User: The target is acetone carboxylase from Rothia.

Target sequence: MGSLAGSSSPSLDICSRKGCHNEATYQILWNNPKVHTPERRKIWLACHEHVQWLENYLRERELWKQTLPFPQKS

Starting nanobody, numbered sequentially: EVQLVESGGGLVQPGGSLRLSCAASGFTGKYYLDSWVRQAPGKGLEWVADIFSYGGLIYYVDSVKGRFTISRDNAKKSLYLQMNSLRAEDTAVYYCARDDTRYMSLGDFDHRGQGTLVTVSS

Computed backbone of the complex, before any changes:
Amino acid sequence: MGSLAGSSSPSLDICSRKGCHNEATYQILWNNPKVHTPERRKIWLACHEHVQWLENYLRERELWKQTLPFPQKS
Amino acid sequence: EVQLVESGGGLVQPGGSLRLSCAASGFTGKYYLDSWVRQAPGKGLEWVADIFSYGGLIYYVDSVKGRFTISRDNAKKSLYLQMNSLRAEDTAVYYCARDDTRYMSLGDFDHRGQGTLVTVSS
């Protein structure tokens, strides 16, 4: 929690939920069968707080395929 | 300004090979979904291949599997498509594309370059 927290860091990949700025720790793979071939994978990123919410959003629309870990830093 | 610039297209005979390059600039994140898409004359866009910037996840449309290889060089901010065993059906303008993962986007190919023409003909 130092005085330099986040101020000198490059932009981080953050959670896909609108309004969230948490660092992503999951990647959520999805596919829309109405417009995508079955092999196509789209990706959202999710933080620990919102991963279940984002998964549920995609599952309700029959889009979800897989959730995998995502690195906290590179 | 964000930019994607394709290069490496040309005329090649069936069975030949080409390597396409895509230079990316102006993007601020480190993790992207990058794609190659193509548009044959008079047709819509067809997705060809994806590469995720982390974990090495790679996906291909079935028609190119085993013939095309997508790769990237993060240090050079470049995306590549090695195309082998080319067929007449592969004739198209090829675009690289980069998707935004933020704001719950359901869109495709949020950023796309100008394209590079590949013609496979005898």

Expert: All structures and binding effects here are computed predictions, not laboratory measurements.

User: Is the K30S+Y54H variant a stronger or weaker binder than the starting template?

Expert: Neither; predicted binding is equivalent, so the template stays. Binder position 30 only grazes target D13 either way. H54 gives up the tyrosine's contacts with target F70 and P71, suggesting they are dispensable.

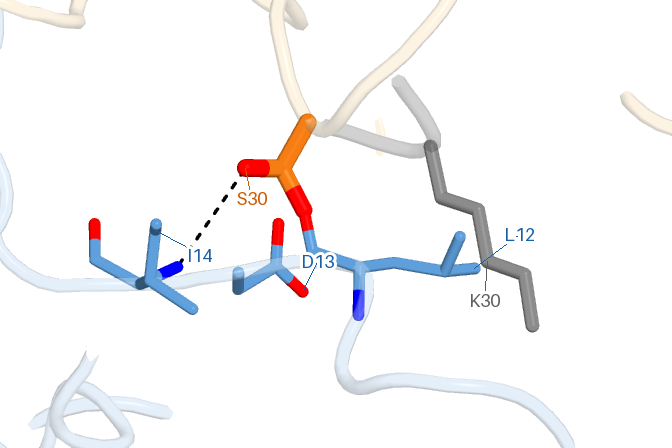
K30S near target L12, D13 and I14, with the old side chain gray, the new orange and the target blue. Each close-up shows one of several predicted models, with close polar atoms joined by dashes; a bond that most other predictions lack is treated as absent in the text.

User: Does L57M+D108H improve binding, or is it a liability?

Expert: It's a predicted liability, with no reliable placement of the binder. Binder L57 is peripheral, but D108 in CDR3 hydrogen-bonds to target H36 and forms salt bridges with R40 and K42. Losing that negative charge is the likelier cause.

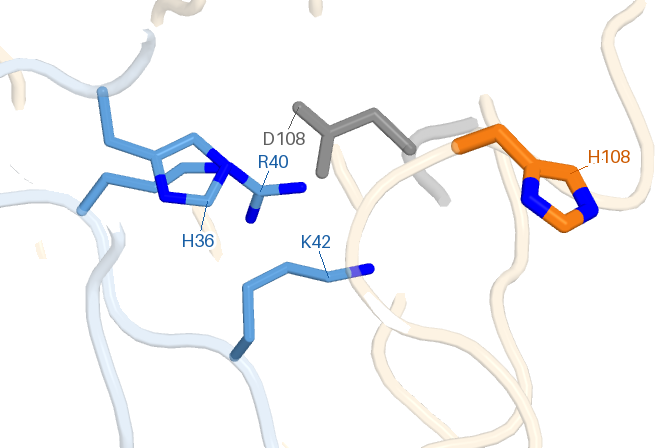
D108H beside target H36, R40 and K42.

User: Would Y31F+S35R help or hurt the interaction?

Expert: Neither, really, as modelled. In CDR1, F31 lets go of target D13 and F70, and R35 puts a like charge against target R40. New contacts elsewhere, including binder L57 with target L68, may compensate.

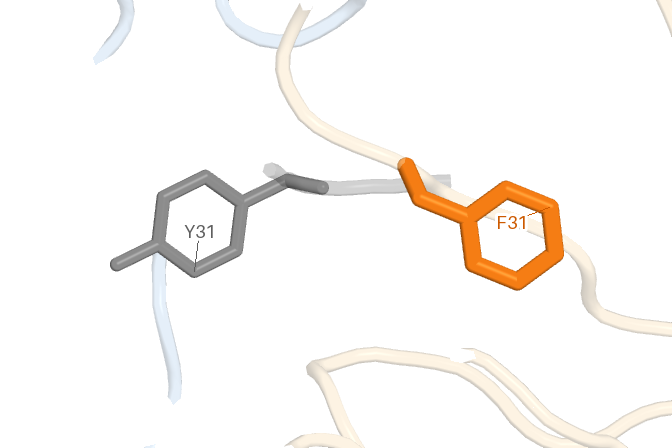
Y31F, with no target residue close enough to draw.

User: Does L33R+Y54K improve binding?

Expert: No, it's predicted to be roughly neutral, though the binder shifts. R33 trades leucine's contact with target K42 for one with I43 and a hydrogen bond to the R41 backbone. Binder K54 merely brushes target D13.

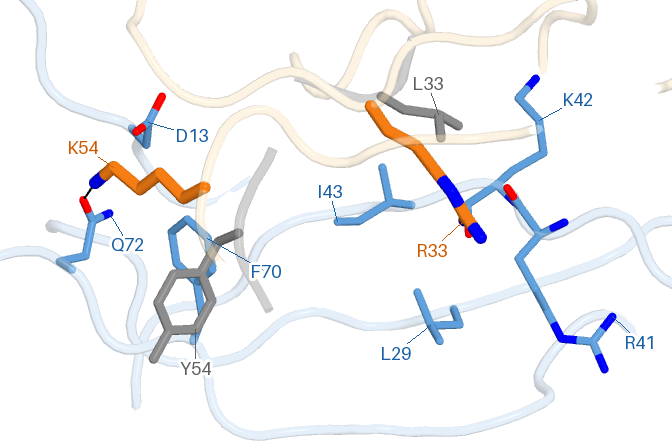
L33R+Y54K with target D13, R41, K42, I43 and F70.

User: Is G29Y+Y103T stronger or weaker than the template?

Expert: Neither; computed binding is similar. Binder position 29 has no lasting contact either way. T103 loses a backbone hydrogen bond with target S16, apparently at little cost.

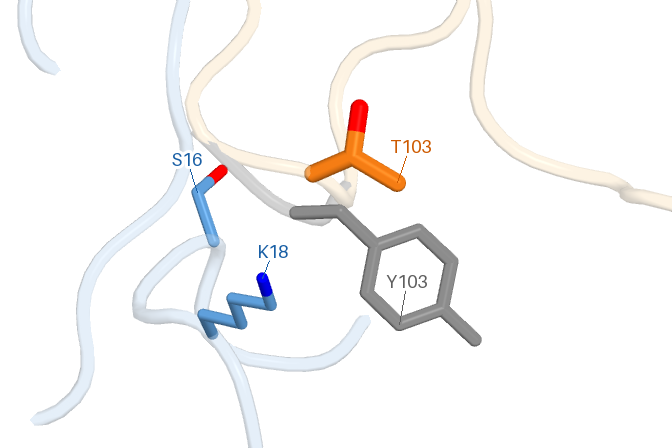
Y103T near target S16 and K18.

User: Is L33E+Y54H an improvement or a liability?

Expert: Neither; the prediction is neutral. Binder E33 gains salt bridges with target R40 and K42, while H54 leaves target F70 and P71. Other binder acids already pair with those basic residues, so another may add little.

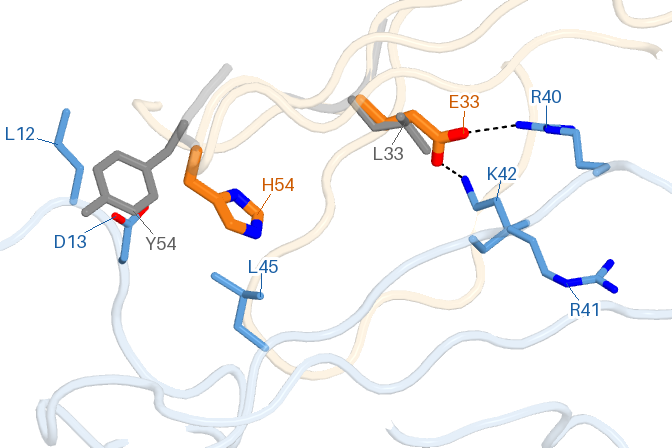
L33E+Y54H with target D13, R40 and K42.

User: Would F52Y+Y54F help or hurt?

Expert: Help, by prediction, and this becomes the template. In CDR2, Y52 keeps contact with target I43 and, now bearing a hydroxyl, hydrogen-bonds to the R41 and I43 backbone. Binder F54 settles against hydrophobic target I43, L45 and F70, and binder Y31 gains hydrogen bonds to the target backbone at L12 and I14. Either substitution could be responsible.

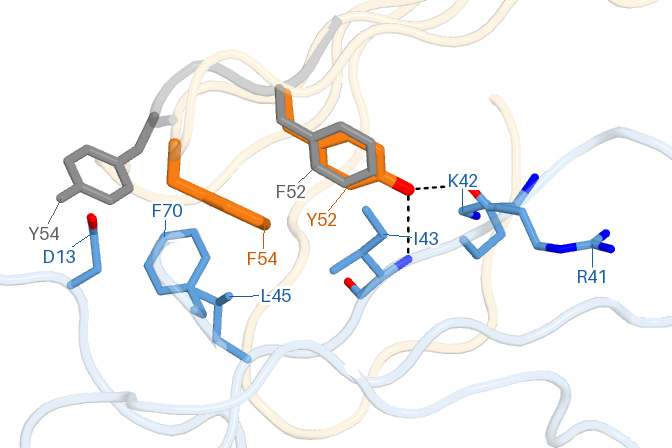
F52Y+Y54F with target R41, I43, L45 and F70.

User: Does Y52R+G55S improve binding?

Expert: No, predicted binding is worse, and the complex is uncertain. Arginine would replace a hydrogen-bonded ring with positive charge near target R41 and K42, plausibly a mismatch. Losing flexible binder G55, near target F70, could also matter.

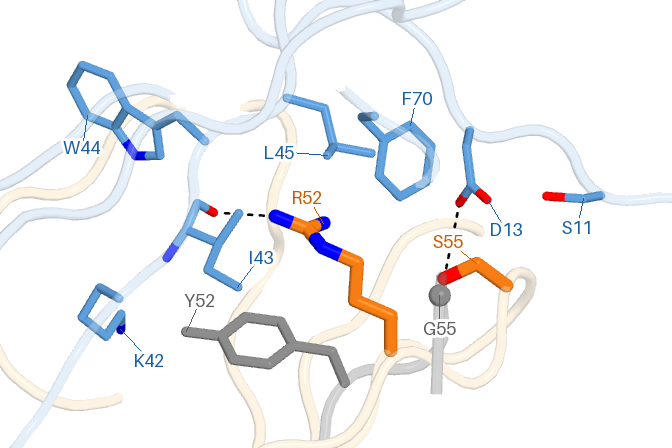
Y52R+G55S with target K42, I43 and F70.

User: Is Y31M+Y52I a stronger binder or a weaker one?

Expert: Far stronger in the prediction, making it the new template, with F54 retained. Binder I52 exchanges hydrogen bonds for packing against target L29, R41 and I43, which may suit a compact, branched hydrophobe. Binder M31 and F54 lose their contacts, while K30 gains a salt bridge and Y32 a hydrogen bond to target D13. The substitutions' contributions can't be separated here.

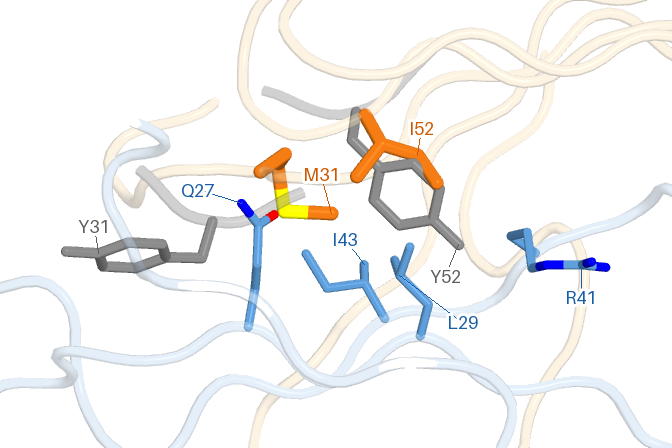
Y31M+Y52I with target Q27, L29, R41 and I43.

User: Does T101F+D108N improve binding, or is it a liability?

Expert: It's a large predicted liability. Binder F101 adds contact with target W44 and L45, but N108 has only a hydrogen bond to target R40, losing H36 and the salt bridges. Asparagine is aspartate's size, so charge may be what's missing, though F101's bulk could contribute.

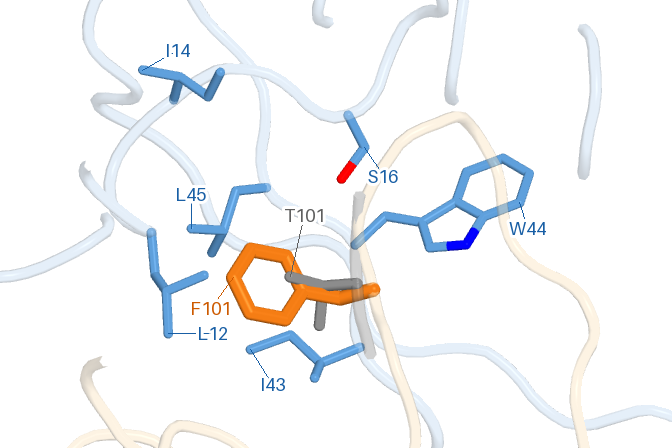
T101F with target S16, I43, W44 and L45.

User: Would S105R+D108S help or hurt?

Expert: Hurt, as modelled. Binder R105 preserves the backbone hydrogen bond to target W44. S108 hydrogen-bonds to target R40 but cannot form salt bridges, and binder S35 and D50 lose their bonds to that arginine, suggesting a wider network unravels.

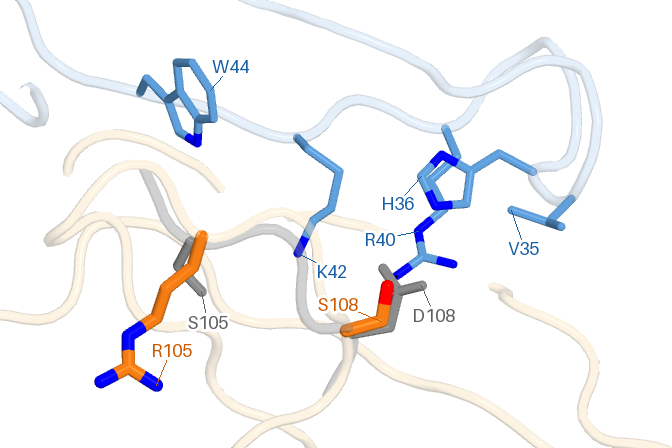
S105R+D108S with target H36, R40, K42 and W44.

User: Does M104I+D108G improve binding?

Expert: No, it's predicted to be much worse, with no dependable bound arrangement. In the template, binder M104 nestles among target R17, K18, W44, W53, L54 and Y57. Branched isoleucine may fit there poorly, while glycine removes the acid at 108.

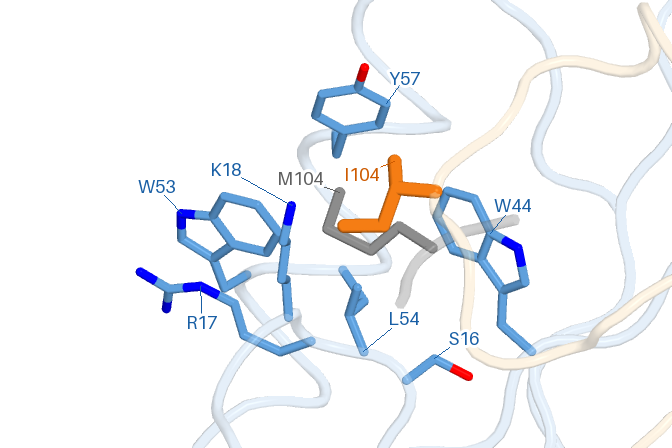
M104I with target W44, W53, L54 and Y57.

User: Is S35D+M104E stronger or weaker than the template?

Expert: Far weaker, by prediction. Binder E104 abandons the aromatic pocket and the backbone bond with target S16, probably because burying a charge is costly. Binder D35, despite its complementary charge, loses serine's hydrogen bond to target R40.

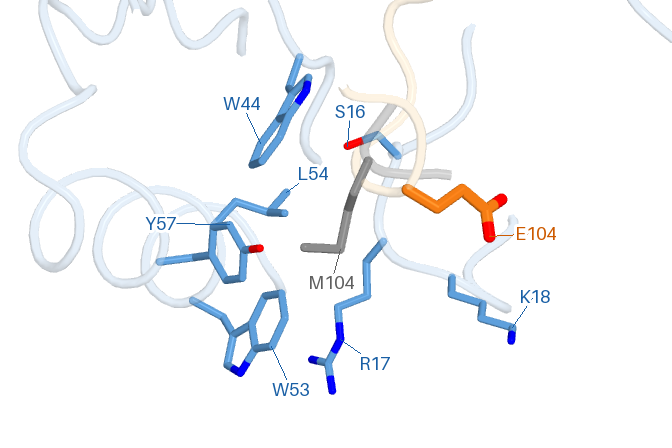
M104E with target S16, K18, W44, W53 and Y57.

User: Is G56R+Y59R an improvement or a liability?

Expert: A severe predicted liability, leaving the binder's position unresolved. In the template's CDR2, G56 skims target Q72 and Y59 rests on target R41. Added arginines may be repelled by this basic surface.

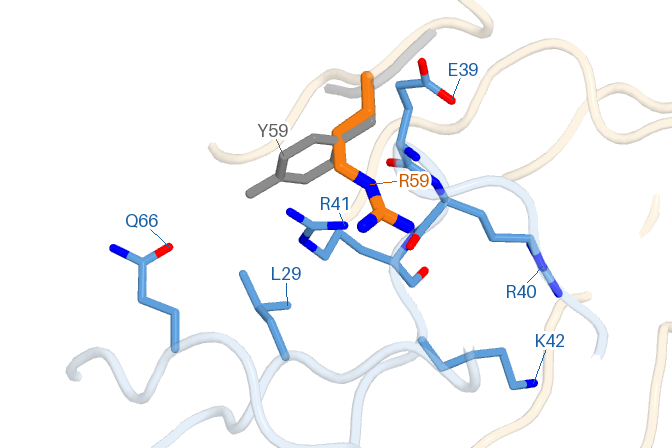
Y59R near target E39, R40, R41 and K42.

User: Would I52Y+M104F help or hurt?

Expert: Hurt greatly, in the prediction. The binder shifts, and Y52 regains its hydrogen bonds to the target backbone but loses target L29. Binder F104 reaches target W44, W53 and Y57 but not R17, K18 or L54. A rigid ring may follow the pocket less well than methionine.

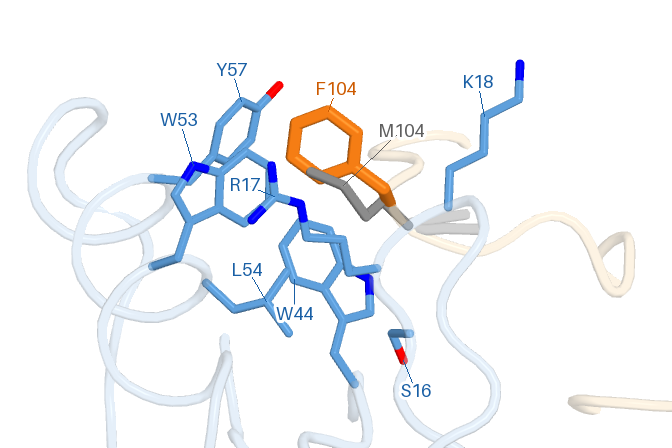
M104F with target W44, W53, L54 and Y57.

User: Does G56Q+M104Q improve binding?

Expert: No, computed binding is far worse. Binder Q56 stays marginal. Q104 retains much of the pocket and hydrogen-bonds to target K18's backbone, but loses target Y57. A polar amide seems a poor stand-in for methionine among hydrophobic neighbours, despite similar length.

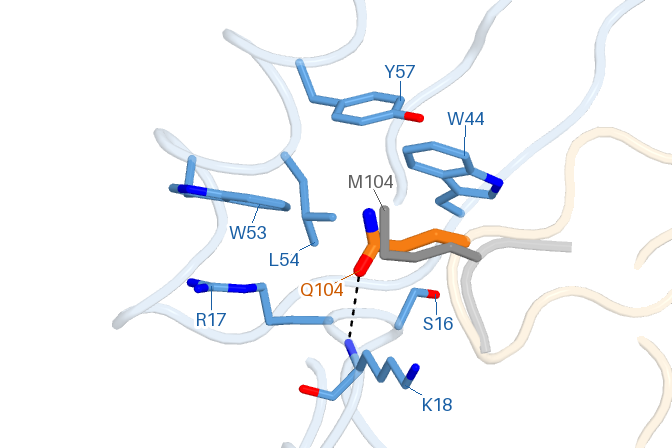
M104Q with target K18, W44, W53 and Y57.

User: Is I52Y+Y103K a stronger binder or a weaker one?

Expert: A much weaker one, as predicted. The binder shifts: Y52 loses target L29 and R41, and K103 hydrogen-bonds to the target backbone at C15 and C20 instead of S16. Both I52Y variants cost binder K30 and Y32 contacts with target D13, hinting that isoleucine supports that arrangement.

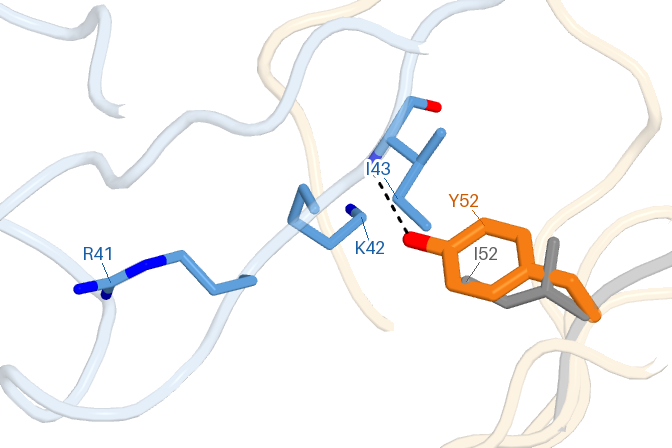
I52Y beside target R41, K42 and I43.

User: Does D108Q+F109L improve binding, or is it a liability?

Expert: It's a major predicted liability. Binder Q108 loses the links to target H36 and R40 and scarcely reaches K42. Binder L109 only brushes target R40, where the ring lay against it. Both losses probably loosen the hold on that loop.

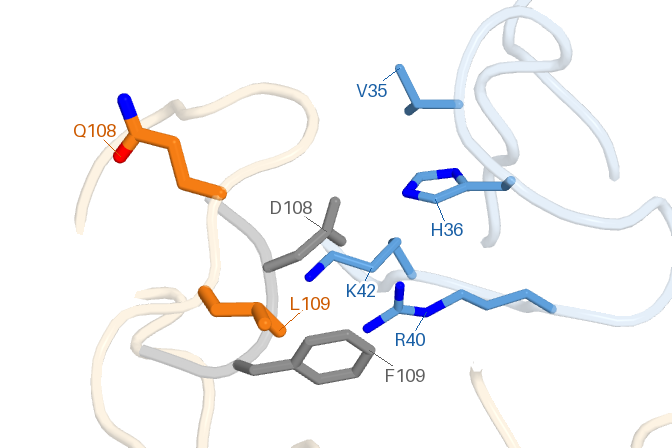
D108Q+F109L with target H36, R40 and K42.

User: Would D50W+D108G help or hurt?

Expert: Hurt badly, as modelled. The binder shifts, and W50 finds target L29, R41 and the E39 backbone. However, both substitutions remove acids paired with target R40, and the new packing apparently cannot replace them.

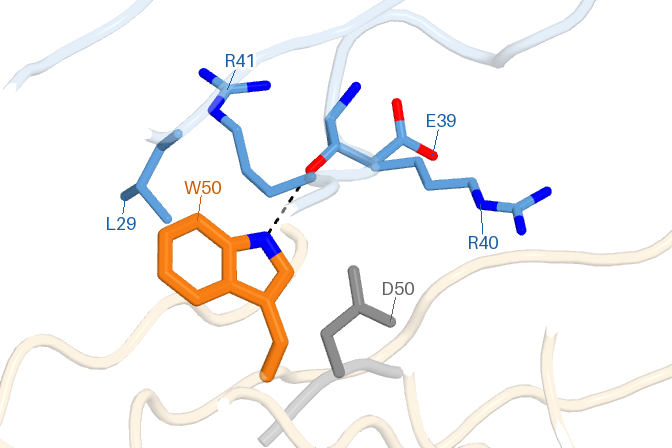
D50W with target L29, E39, R40 and R41.

User: Which design is best overall?

Expert: The one carrying Y31M+F52I+Y54F, predicted to bind far better than the start, with a confidently modelled interface.

Its sequence: EVQLVESGGGLVQPGGSLRLSCAASGFTGKMYLDSWVRQAPGKGLEWVADIISFGGLIYYVDSVKGRFTISRDNAKKSLYLQMNSLRAEDTAVYYCARDDTRYMSLGDFDHRGQGTLVTVSS

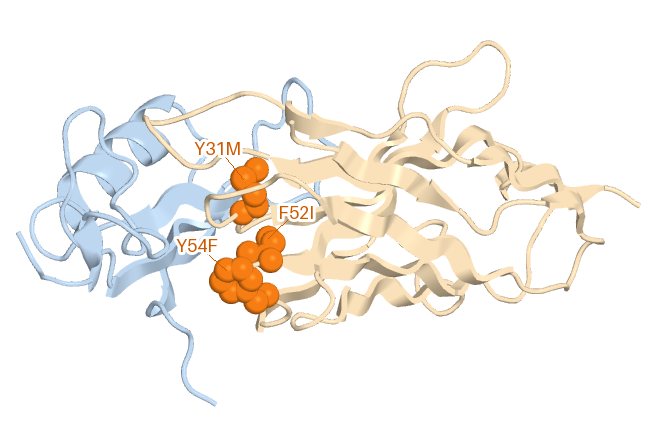
The final complex, target pale blue and binder pale orange, with substituted side chains as orange spheres.

User: What does this target want from a binder?

Expert: The predictions favor acids at binder 50, 99 and 108 around target R40 and K42, with binder F109 alongside. They favor flexible, nonpolar methionine at 104 against target W44, W53, L54 and Y57, and CDR3 backbone bonds to target S16, K42 and W44. A compact hydrophobe at 52, together with M31, is preferred, with binder K30 and Y32 engaging target D13. Binder position 54 appears tolerant.

They disfavor neutralizing binder D108, putting polar, branched or aromatic residues at 104, and adding arginines to CDR2 near target R41. Because substitutions come in pairs, each single-position preference remains an inference.